The target is a bacterial DUF7768 domain-containing protein, possibly a single domain of it: MTNKEYRPLVYICSKYRGDIKTNVENARKYCRFAIENMTIPIAPHLLYPQFMNDDDPNERYLAVHTINYVLLGKCRVLWVFGKEFSDGMQREIDIAKRRKMKIRYFSEEKEEQA

The starting antibody Fv, with heavy (HC) and light (LC) chains each numbered sequentially, is: VH: QVQLQQSGPRLVRPSQTLSLTCAISGDSISDWKNKWSWIRQSPSRGLEWLGRTRVGVEDGNKYAVSVESRITVNPDTSRNQFTLQLNSVTPEDTALYYCARSKSLYGGASYFDYWGQGTLVTVSS VL: QSALTQPASVSGSPGQSITISCTGTSSNLGRRSYVHWYQQHPDKAPKVLLYENSKRPSGVSSRFSGSKSGNTASLTISGLQAEDQADYHCQSYDSSLGLVFGGGTKLTVL

Structure prediction before any mutation:
Amino acid sequence: MTNKEYRPLVYICSKYRGDIKTNVENARKYCRFAIENMTIPIAPHLLYPQFMNDDDPNERYLAVHTINYVLLGKCRVLWVFGKEFSDGMQREIDIAKRRKMKIRYFSEEKEEQA
Amino acid sequence: QVQLQQSGPRLVRPSQTLSLTCAISGDSISDWKNKWSWIRQSPSRGLEWLGRTRVGVEDGNKYAVSVESRITVNPDTSRNQFTLQLNSVTPEDTALYYCARSKSLYGGASYFDYWGQGTLVTVSS
Amino acid sequence: QSALTQPASVSGSPGQSITISCTGTSSNLGRRSYVHWYQQHPDKAPKVLLYENSKRPSGVSSRFSGSKSGNTASLTISGLQAEDQADYHCQSYDSSLGLVFGGGTKLTVL
């Protein structure tokens, strides 16, 4: 019952801004990949944009510096996808490093990197 | 290529309703990642954001305080377009009206990346 | 009277640098606020020039730069060229009013 049912929370770190349509589609694929690899994916950039007002600087600050920060702290591992890191991704990576969290890097094709 | 094509009458009488339509091609009004706004421009007030609609999200409609009692912005998902209705107009509503798109950026601030061609609306007796 | 204050006009000669200011309050240009800048040629819709204070979209010359300090944002155009003659608008978000623009600045290249 214990280890067979346990799935760690992993934070999905991938692009959103830029080609948002493609980035959202990729993030969904990364979440599916996480499910297939016995984890529970947390992808705030797939959820919170649907009900937060990013025109408002207070809501932007809440999203990036409180919600994502707290959710990252609840996850066991940070999973980073892609070769080019946005400012938001770099911030999450830097936080994870300061917290000495395990970080795993993947290509956009979901192949683990060094 | 995203294009925004505006249509509607250019002359409106005081106290009537100003109605404009913005037809979208190359993108979908139903995509929750997009915001669809009306903005007007006059010599006395410059550019003014009037309001927006955002389909498929909570509280997707937002309006400027200056017009919130008179404005409605409605999406029409079947025709891939959205409309402006501004009630009880006065000559001070005479302006060049634009529709425009912005995108939800989550952690970034939206700017207007595509604009319609503009419609000069005169409110006059 | 716009929520954001810009000078009505600015002029400069080709090759010079000019700066256009945009002044607001803590409710629209404070610490966490972003300003966007739009360039508008005659009879054309505005086009984004800078976003989030200083970022340039693809295709915008590095001659255009921006900054924000206190409740004032600045657009700087270096190496002024004839095609820079246009109207320039700043834009932000006001906590009470929603999205707001400056009154616009007409740049004349002499």
């Amino acid at each position: 019952m214990t280890n067979k049912e346990y799935r760690p929370l992993v934070y999905i770190c991938s692009k959103y801004r830029g080609d948002i349509k493609t980035n959202v589609e990729n993030a969904r694929k990364y979440c599916r990949f996480a499910i297939e690899n016995m984890t529970i994916p947390i992808a705030p950039h797939l959820l919170y944009p649907q009900f937060m007002n990013d025109d408002d600087p207070n809501e932007r600050y809440l999203a990036v510096h409180t919600i994502n920060y707290v959710l990252l702290g609840k996850c066991r591992v940070l999973w980073v996808f892609g070769k080019e890191f946005s400012d938001g991704m770099q911030r999450e990576i830097d936080i994870a490093k300061r917290r000495k969290m395990k970080i795993r890097y993947f290509s956009e094709e979901k192949e683990e990197q060094a | 290529q995203v294009q925004l094509q505006q249509s509607g009458p250019r002359l409106v009488r005081p106290s009537q309703t100003l109605s404009l339509t913005c037809a979208i091609s190359g993108d979908s009004i139903s995509d929750w990642k997009n915001k669809w706004s009306w903005i007007r421009q006059s010599p006395s007030r410059g550019l003014e954001w009037l309001g927006r609609t955002r389909v498929g999200v909570e509280d997707g409609n937002k309006y400027a305080v200056s017009v919130e009692s008179r404005i409605t912005v409605n999406p029409d998902t079947s025709r891939n377009q959205f409309t402006l209705q501004l009630n009880s107009v006065t000559p001070e509503d005479t302006a060049l009206y634009y529709c425009a798109r912005s995108k939800s950026l989550y952690g970034g601030a939206s700017y207007f990346d595509y604009w319609g061609q503009g419609t000069l609306v005169t409110v006059s007796s | 009277q716009s929520a954001l204050t810009q000078p009505a006009s600015v002029s400069g000669s080709p090759g010079q640098s000019i700066t256009i200011s945009c002044t607001g309050t803590s409710s629209n240009l404070g610490r966490r606020s972003y300003v966007h800048w739009y360039q508008q040629h005659p009879d054309k819709a505005p086009k984004v020039l800078l976003y989030e204070n200083s970022k340039r979209p693809s295709g915008v010359s590095s001659r255009f730069s921006g900054s924000k300090s206190g409740n004032t944002a600045s657009l700087t155009i270096s190496g002024l060229q004839a095609e820079d003659q246009a109207d320039y608008h700043c834009q932000s978000y006001d906590s009470s009013l929603g999205l707001v623009f400056g009154g616009g600045t007409k740049l004349t290249v002499l």

All structures and binding effects described here are predicted by computation, and none has been measured at the bench.

The first candidate, HC K35R, ranks about level with the starting design. The lysine, in CDR-H1, forms salt bridges with target D54 and D55, and arginine makes the same pairings. HC S104 also picks up a hydrogen bond to the backbone of target P49, with no evident benefit. Either basic side chain seems to satisfy this acidic loop, and the starting sequence remains the working design.

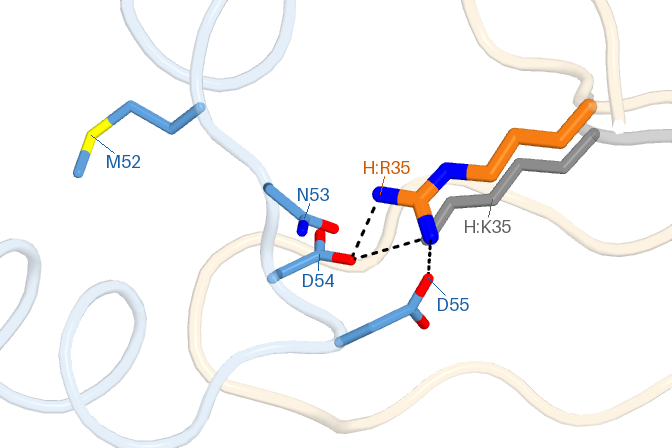
HC K35R beside target D54 and D55, with the old side chain in gray, the new one in orange and target residues in blue. Only one of the repeated predictions is pictured each time, with dashes for its possible hydrogen bonds; the text follows the consensus of the predictions, so the two can differ.

For HC Y106A, in CDR-H3, the predicted effect is strongly negative. The tyrosine lies among target Y16, P44, H45, Y48, P49, A63 and N68, hydrogen bonding to N68 and, through its own backbone, to target D54. The alanine variant cannot be placed reliably on the target, so its contacts are unknown, but removing so well-surrounded a ring plausibly costs the interface an anchor. The tyrosine stays.

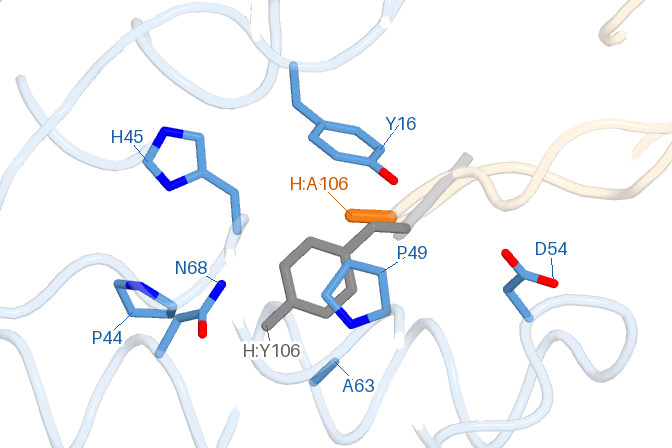
HC Y106A, shown with target Y16, P44, H45, P49, D54, A63 and N68.

HC V57I, in CDR-H2, is predicted to be tolerated, with no real gain. Valine rests against target Q50, and isoleucine does the same without finding a new partner for its extra methyl group. Meanwhile HC S104 trades its hydrogen bond to target D54 for one to the backbone of target P49. The working design keeps valine.

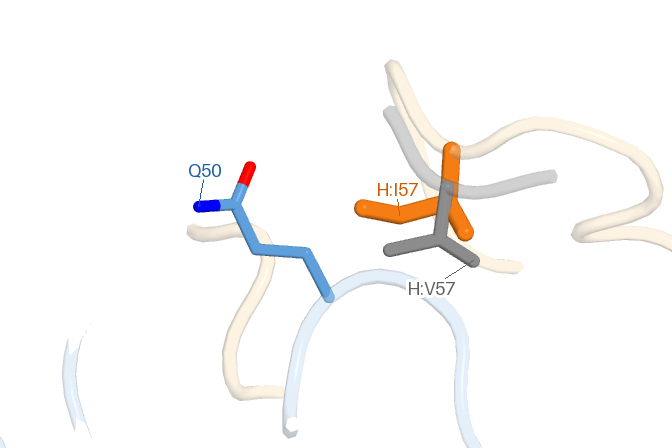
HC V57I next to target Q50.

The candidate carrying HC S104F outperforms the working design in silico. This CDR-H3 serine hydrogen bonds to target D54 and, through its backbone, to target Y16. Phenylalanine keeps the backbone bond and replaces the other with packing against target P49, M52, N53 and D54. Elsewhere, HC R54 gains a hydrogen bond to the backbone of target M52, while HC Y106 loses its packing with target Y48 and N68. The surface covered by the new ring apparently outweighs these losses, and the mutation enters the working design.

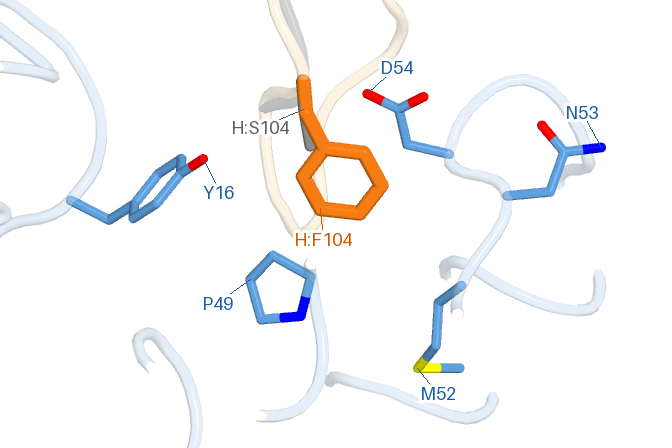
HC S104F among target Y16, P49, M52, N53 and D54.

With HC E58S, in CDR-H2, the ranking is essentially unchanged. The glutamate makes a main-chain hydrogen bond with the backbone of target Q50, whereas serine only grazes target Q50 and F51. The original bond does not involve the carboxylate, which may be why the side chain matters little here. The mutation is not carried forward.

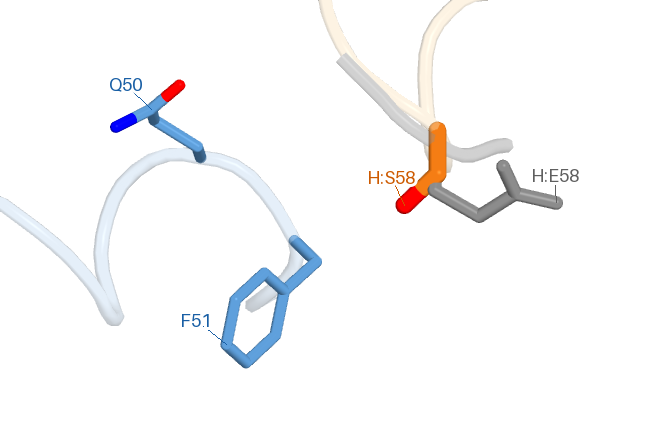
HC E58S alongside target Q50 and F51.

HC K103L, in CDR-H3, is computed to be favorable. Both side chains lie against target I20, but leucine offers that hydrophobic residue a branched, nonpolar partner with no charge to keep solvated. Packing also appears elsewhere: HC W32 meets target Y16, HC E58 meets target F51, and HC Y106 regains target Y48. The benefit could come from the local match, the wider settling or both. Leucine joins HC F104 in the working design.

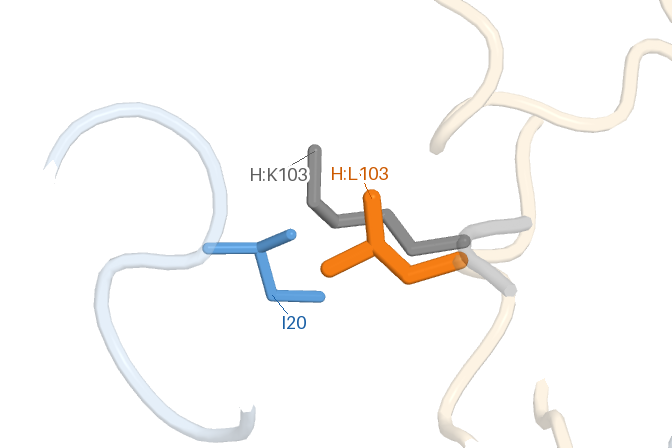
HC K103L next to target I20.

HC K35H ranks worse than the working design. The lysine's salt bridges to target D54 and D55 give way to a marginal contact with D54. Histidine is shorter and mostly uncharged at neutral pH, so it probably lacks the reach and charge that lysine and arginine share. HC Y106 gains a backbone hydrogen bond to target D54 but loses its packing with target N68, and HC E58 comes away from target F51. Lysine is retained.

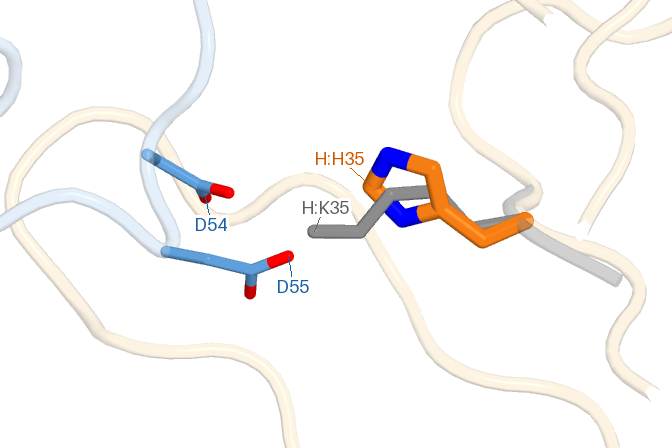
HC K35H with target D54 and D55.

The mutation HC Y106T is predicted to be severely damaging. Of the tyrosine's contacts, threonine preserves only the one with target Y16. It gives up target P44, H45, Y48, P49, A63 and N68, including the hydrogen bond to N68, and a salt bridge between HC R52 and target D55 also disappears. Threonine has a hydroxyl too, but it presumably cannot reach the helical residues that surround the ring. The working design is unchanged.

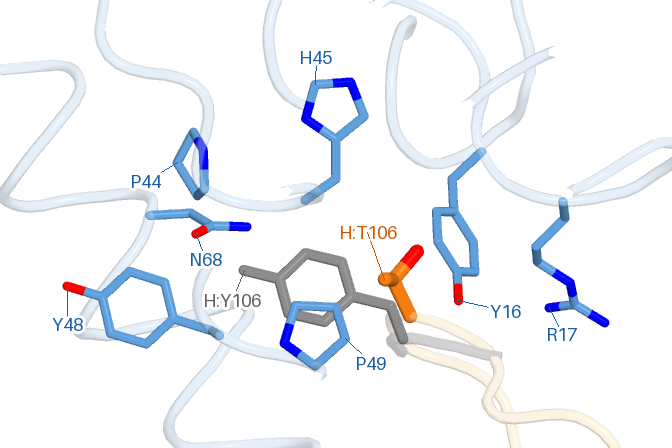
HC Y106T, shown with target Y16, R17, P44, H45, Y48, P49 and N68.

In CDR-L1, LC S33V underperforms in silico. Serine makes only glancing contact with target P57 and R60, and the same is true of valine. The other change is added packing between HC K33 and target V24, so the contacts do not explain the decline. Serine stays in place.

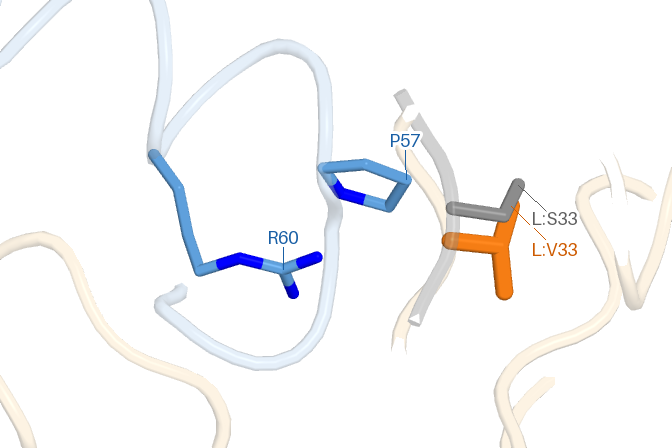
LC S33V near target P57 and R60.

HC Y106A, now made in the design carrying HC L103 and F104, is computed to be unfavorable. This time the alanine can be placed, and it touches only target Y16. The packing against target P44, H45, Y48, P49, A63 and N68 is gone, as is the hydrogen bond to N68. Together with the threonine result, this suggests that the new hydrophobic residues in CDR-H3 cannot make up for the tyrosine, which is kept.

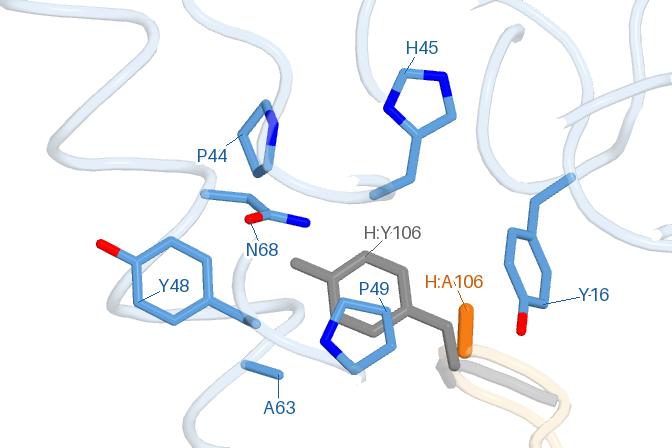
HC Y106A among target Y16, P44, H45, Y48, P49, A63 and N68.

The candidate with HC F104R ranks far worse. Arginine keeps the backbone bond to target Y16, lies along target P49 and Q50, and hydrogen bonds to both their backbones. However, it abandons the phenylalanine's packing with target M52 and D54. CDR-H2 also loosens, as HC V57 loses target Q50 and HC E58 loses both its backbone bond to that residue and its contact with target F51. The new hydrogen bonds seem a poor trade for the aromatic packing and the neighboring loop's contacts, and phenylalanine remains.

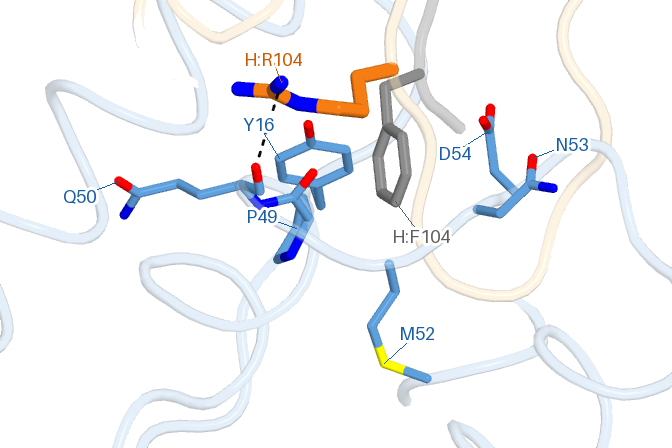
HC F104R with target Y16, P49, Q50, M52, N53 and D54.

The predicted effect of HC K35E is strongly negative. Where lysine pairs with target D54 and D55, glutamate sets a carboxylate close to both, probably turning attraction into repulsion. HC Y106 gains a backbone bond to target D54, and HC E58 loses target F51. The series at this position follows charge: arginine is level with lysine, largely neutral histidine is worse, and glutamate is much worse. The working design keeps its lysine.

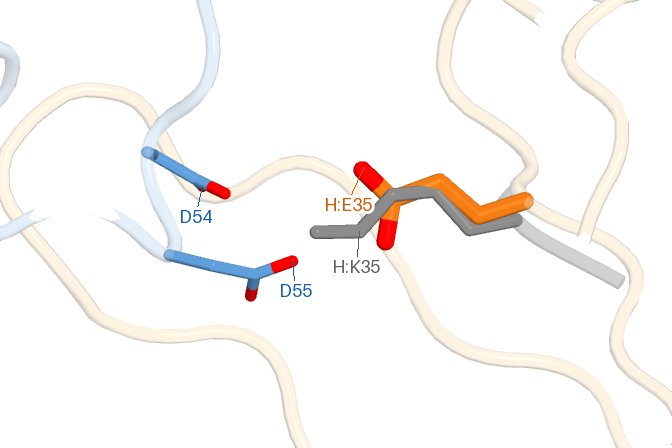
HC K35E beside target D54 and D55.

LC Y51R, a framework mutation, is predicted to be damaging. The tyrosine only brushes target R17, whereas arginine brings its own positive charge close to that residue. With no other contact changing, repulsion is the simplest reading, and it suggests that even a peripheral position is sensitive to the target's charge. The mutation is dropped.

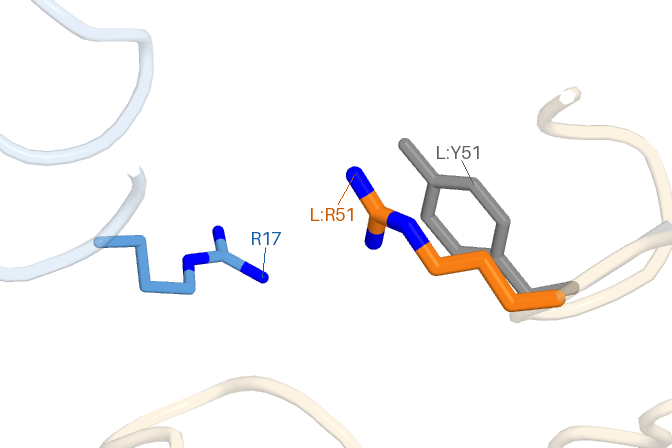
LC Y51R near target R17.

HC K33L, in CDR-H1, is predicted to be advantageous. In the working design the lysine contacts only target I20, while leucine spreads across target I20, K21 and V24 on one face of a helix. Around it, HC D27 and D31 form salt bridges with target K21, and HC N34 hydrogen bonds to the same residue. Leucine probably suits the nonpolar surface, and removing a positive charge may let target K21 approach the loop's acidic groups. HC W32 loses target Y16, and HC R52 loses its salt bridge to target D55, but the mutation is carried forward.

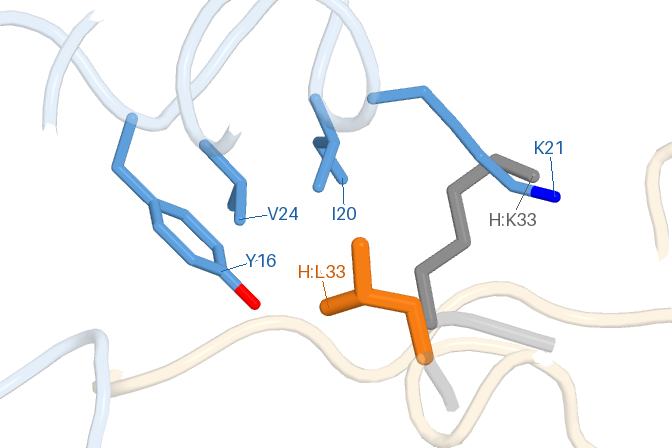
HC K33L with target Y16, I20, K21 and V24.

The best design overall combines HC K33L, K103L and S104F. It ranks far better than the start, and its interface is modelled with confidence. Its sequence is: VH: QVQLQQSGPRLVRPSQTLSLTCAISGDSISDWLNKWSWIRQSPSRGLEWLGRTRVGVEDGNKYAVSVESRITVNPDTSRNQFTLQLNSVTPEDTALYYCARSLFLYGGASYFDYWGQGTLVTVSS VL: QSALTQPASVSGSPGQSITISCTGTSSNLGRRSYVHWYQQHPDKAPKVLLYENSKRPSGVSSRFSGSKSGNTASLTISGLQAEDQADYHCQSYDSSLGLVFGGGTKLTVL

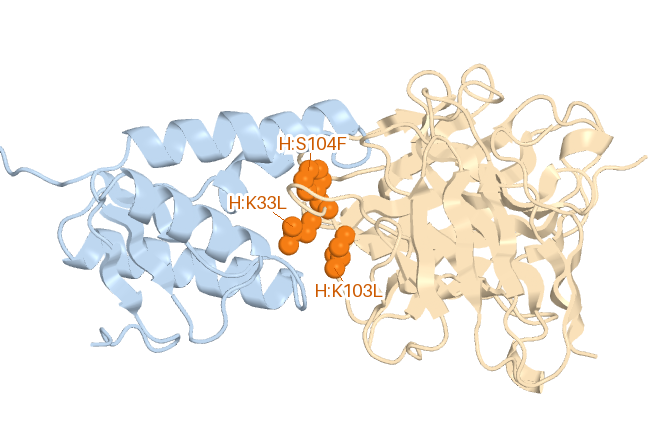
The whole final complex, with the target in pale blue, the binder in pale orange and the side chains changed by HC K33L, K103L and S104F as orange spheres.

Against this target, the predictions favor an interface built on aromatic residues in CDR-H3. HC 106 is best as tyrosine, which reaches target P44, H45, Y48, P49 and A63 and hydrogen bonds to target N68. HC 104 does better with phenylalanine, lying against target P49 and M52 to D54, than with serine or arginine. At HC 33 and 103, facing the helix around target I20, leucine is preferred to lysine, with nearby acidic and polar CDR-H1 residues engaging target K21. HC 35 calls for a long, positively charged side chain, either lysine or arginine, opposite target D54 and D55.

The predictions disfavor small residues at HC 106, arginine at HC 104, histidine or glutamate at HC 35, and a positive charge at LC 51 beside target R17. Valine at LC 33 is also disfavored, for no clear structural reason, while the changes tried at HC 57 and 58 make little difference. In all, the modelled gains come from giving the target nonpolar side chains to pack against while keeping the tyrosine anchor and the charge pairing with its acidic loop.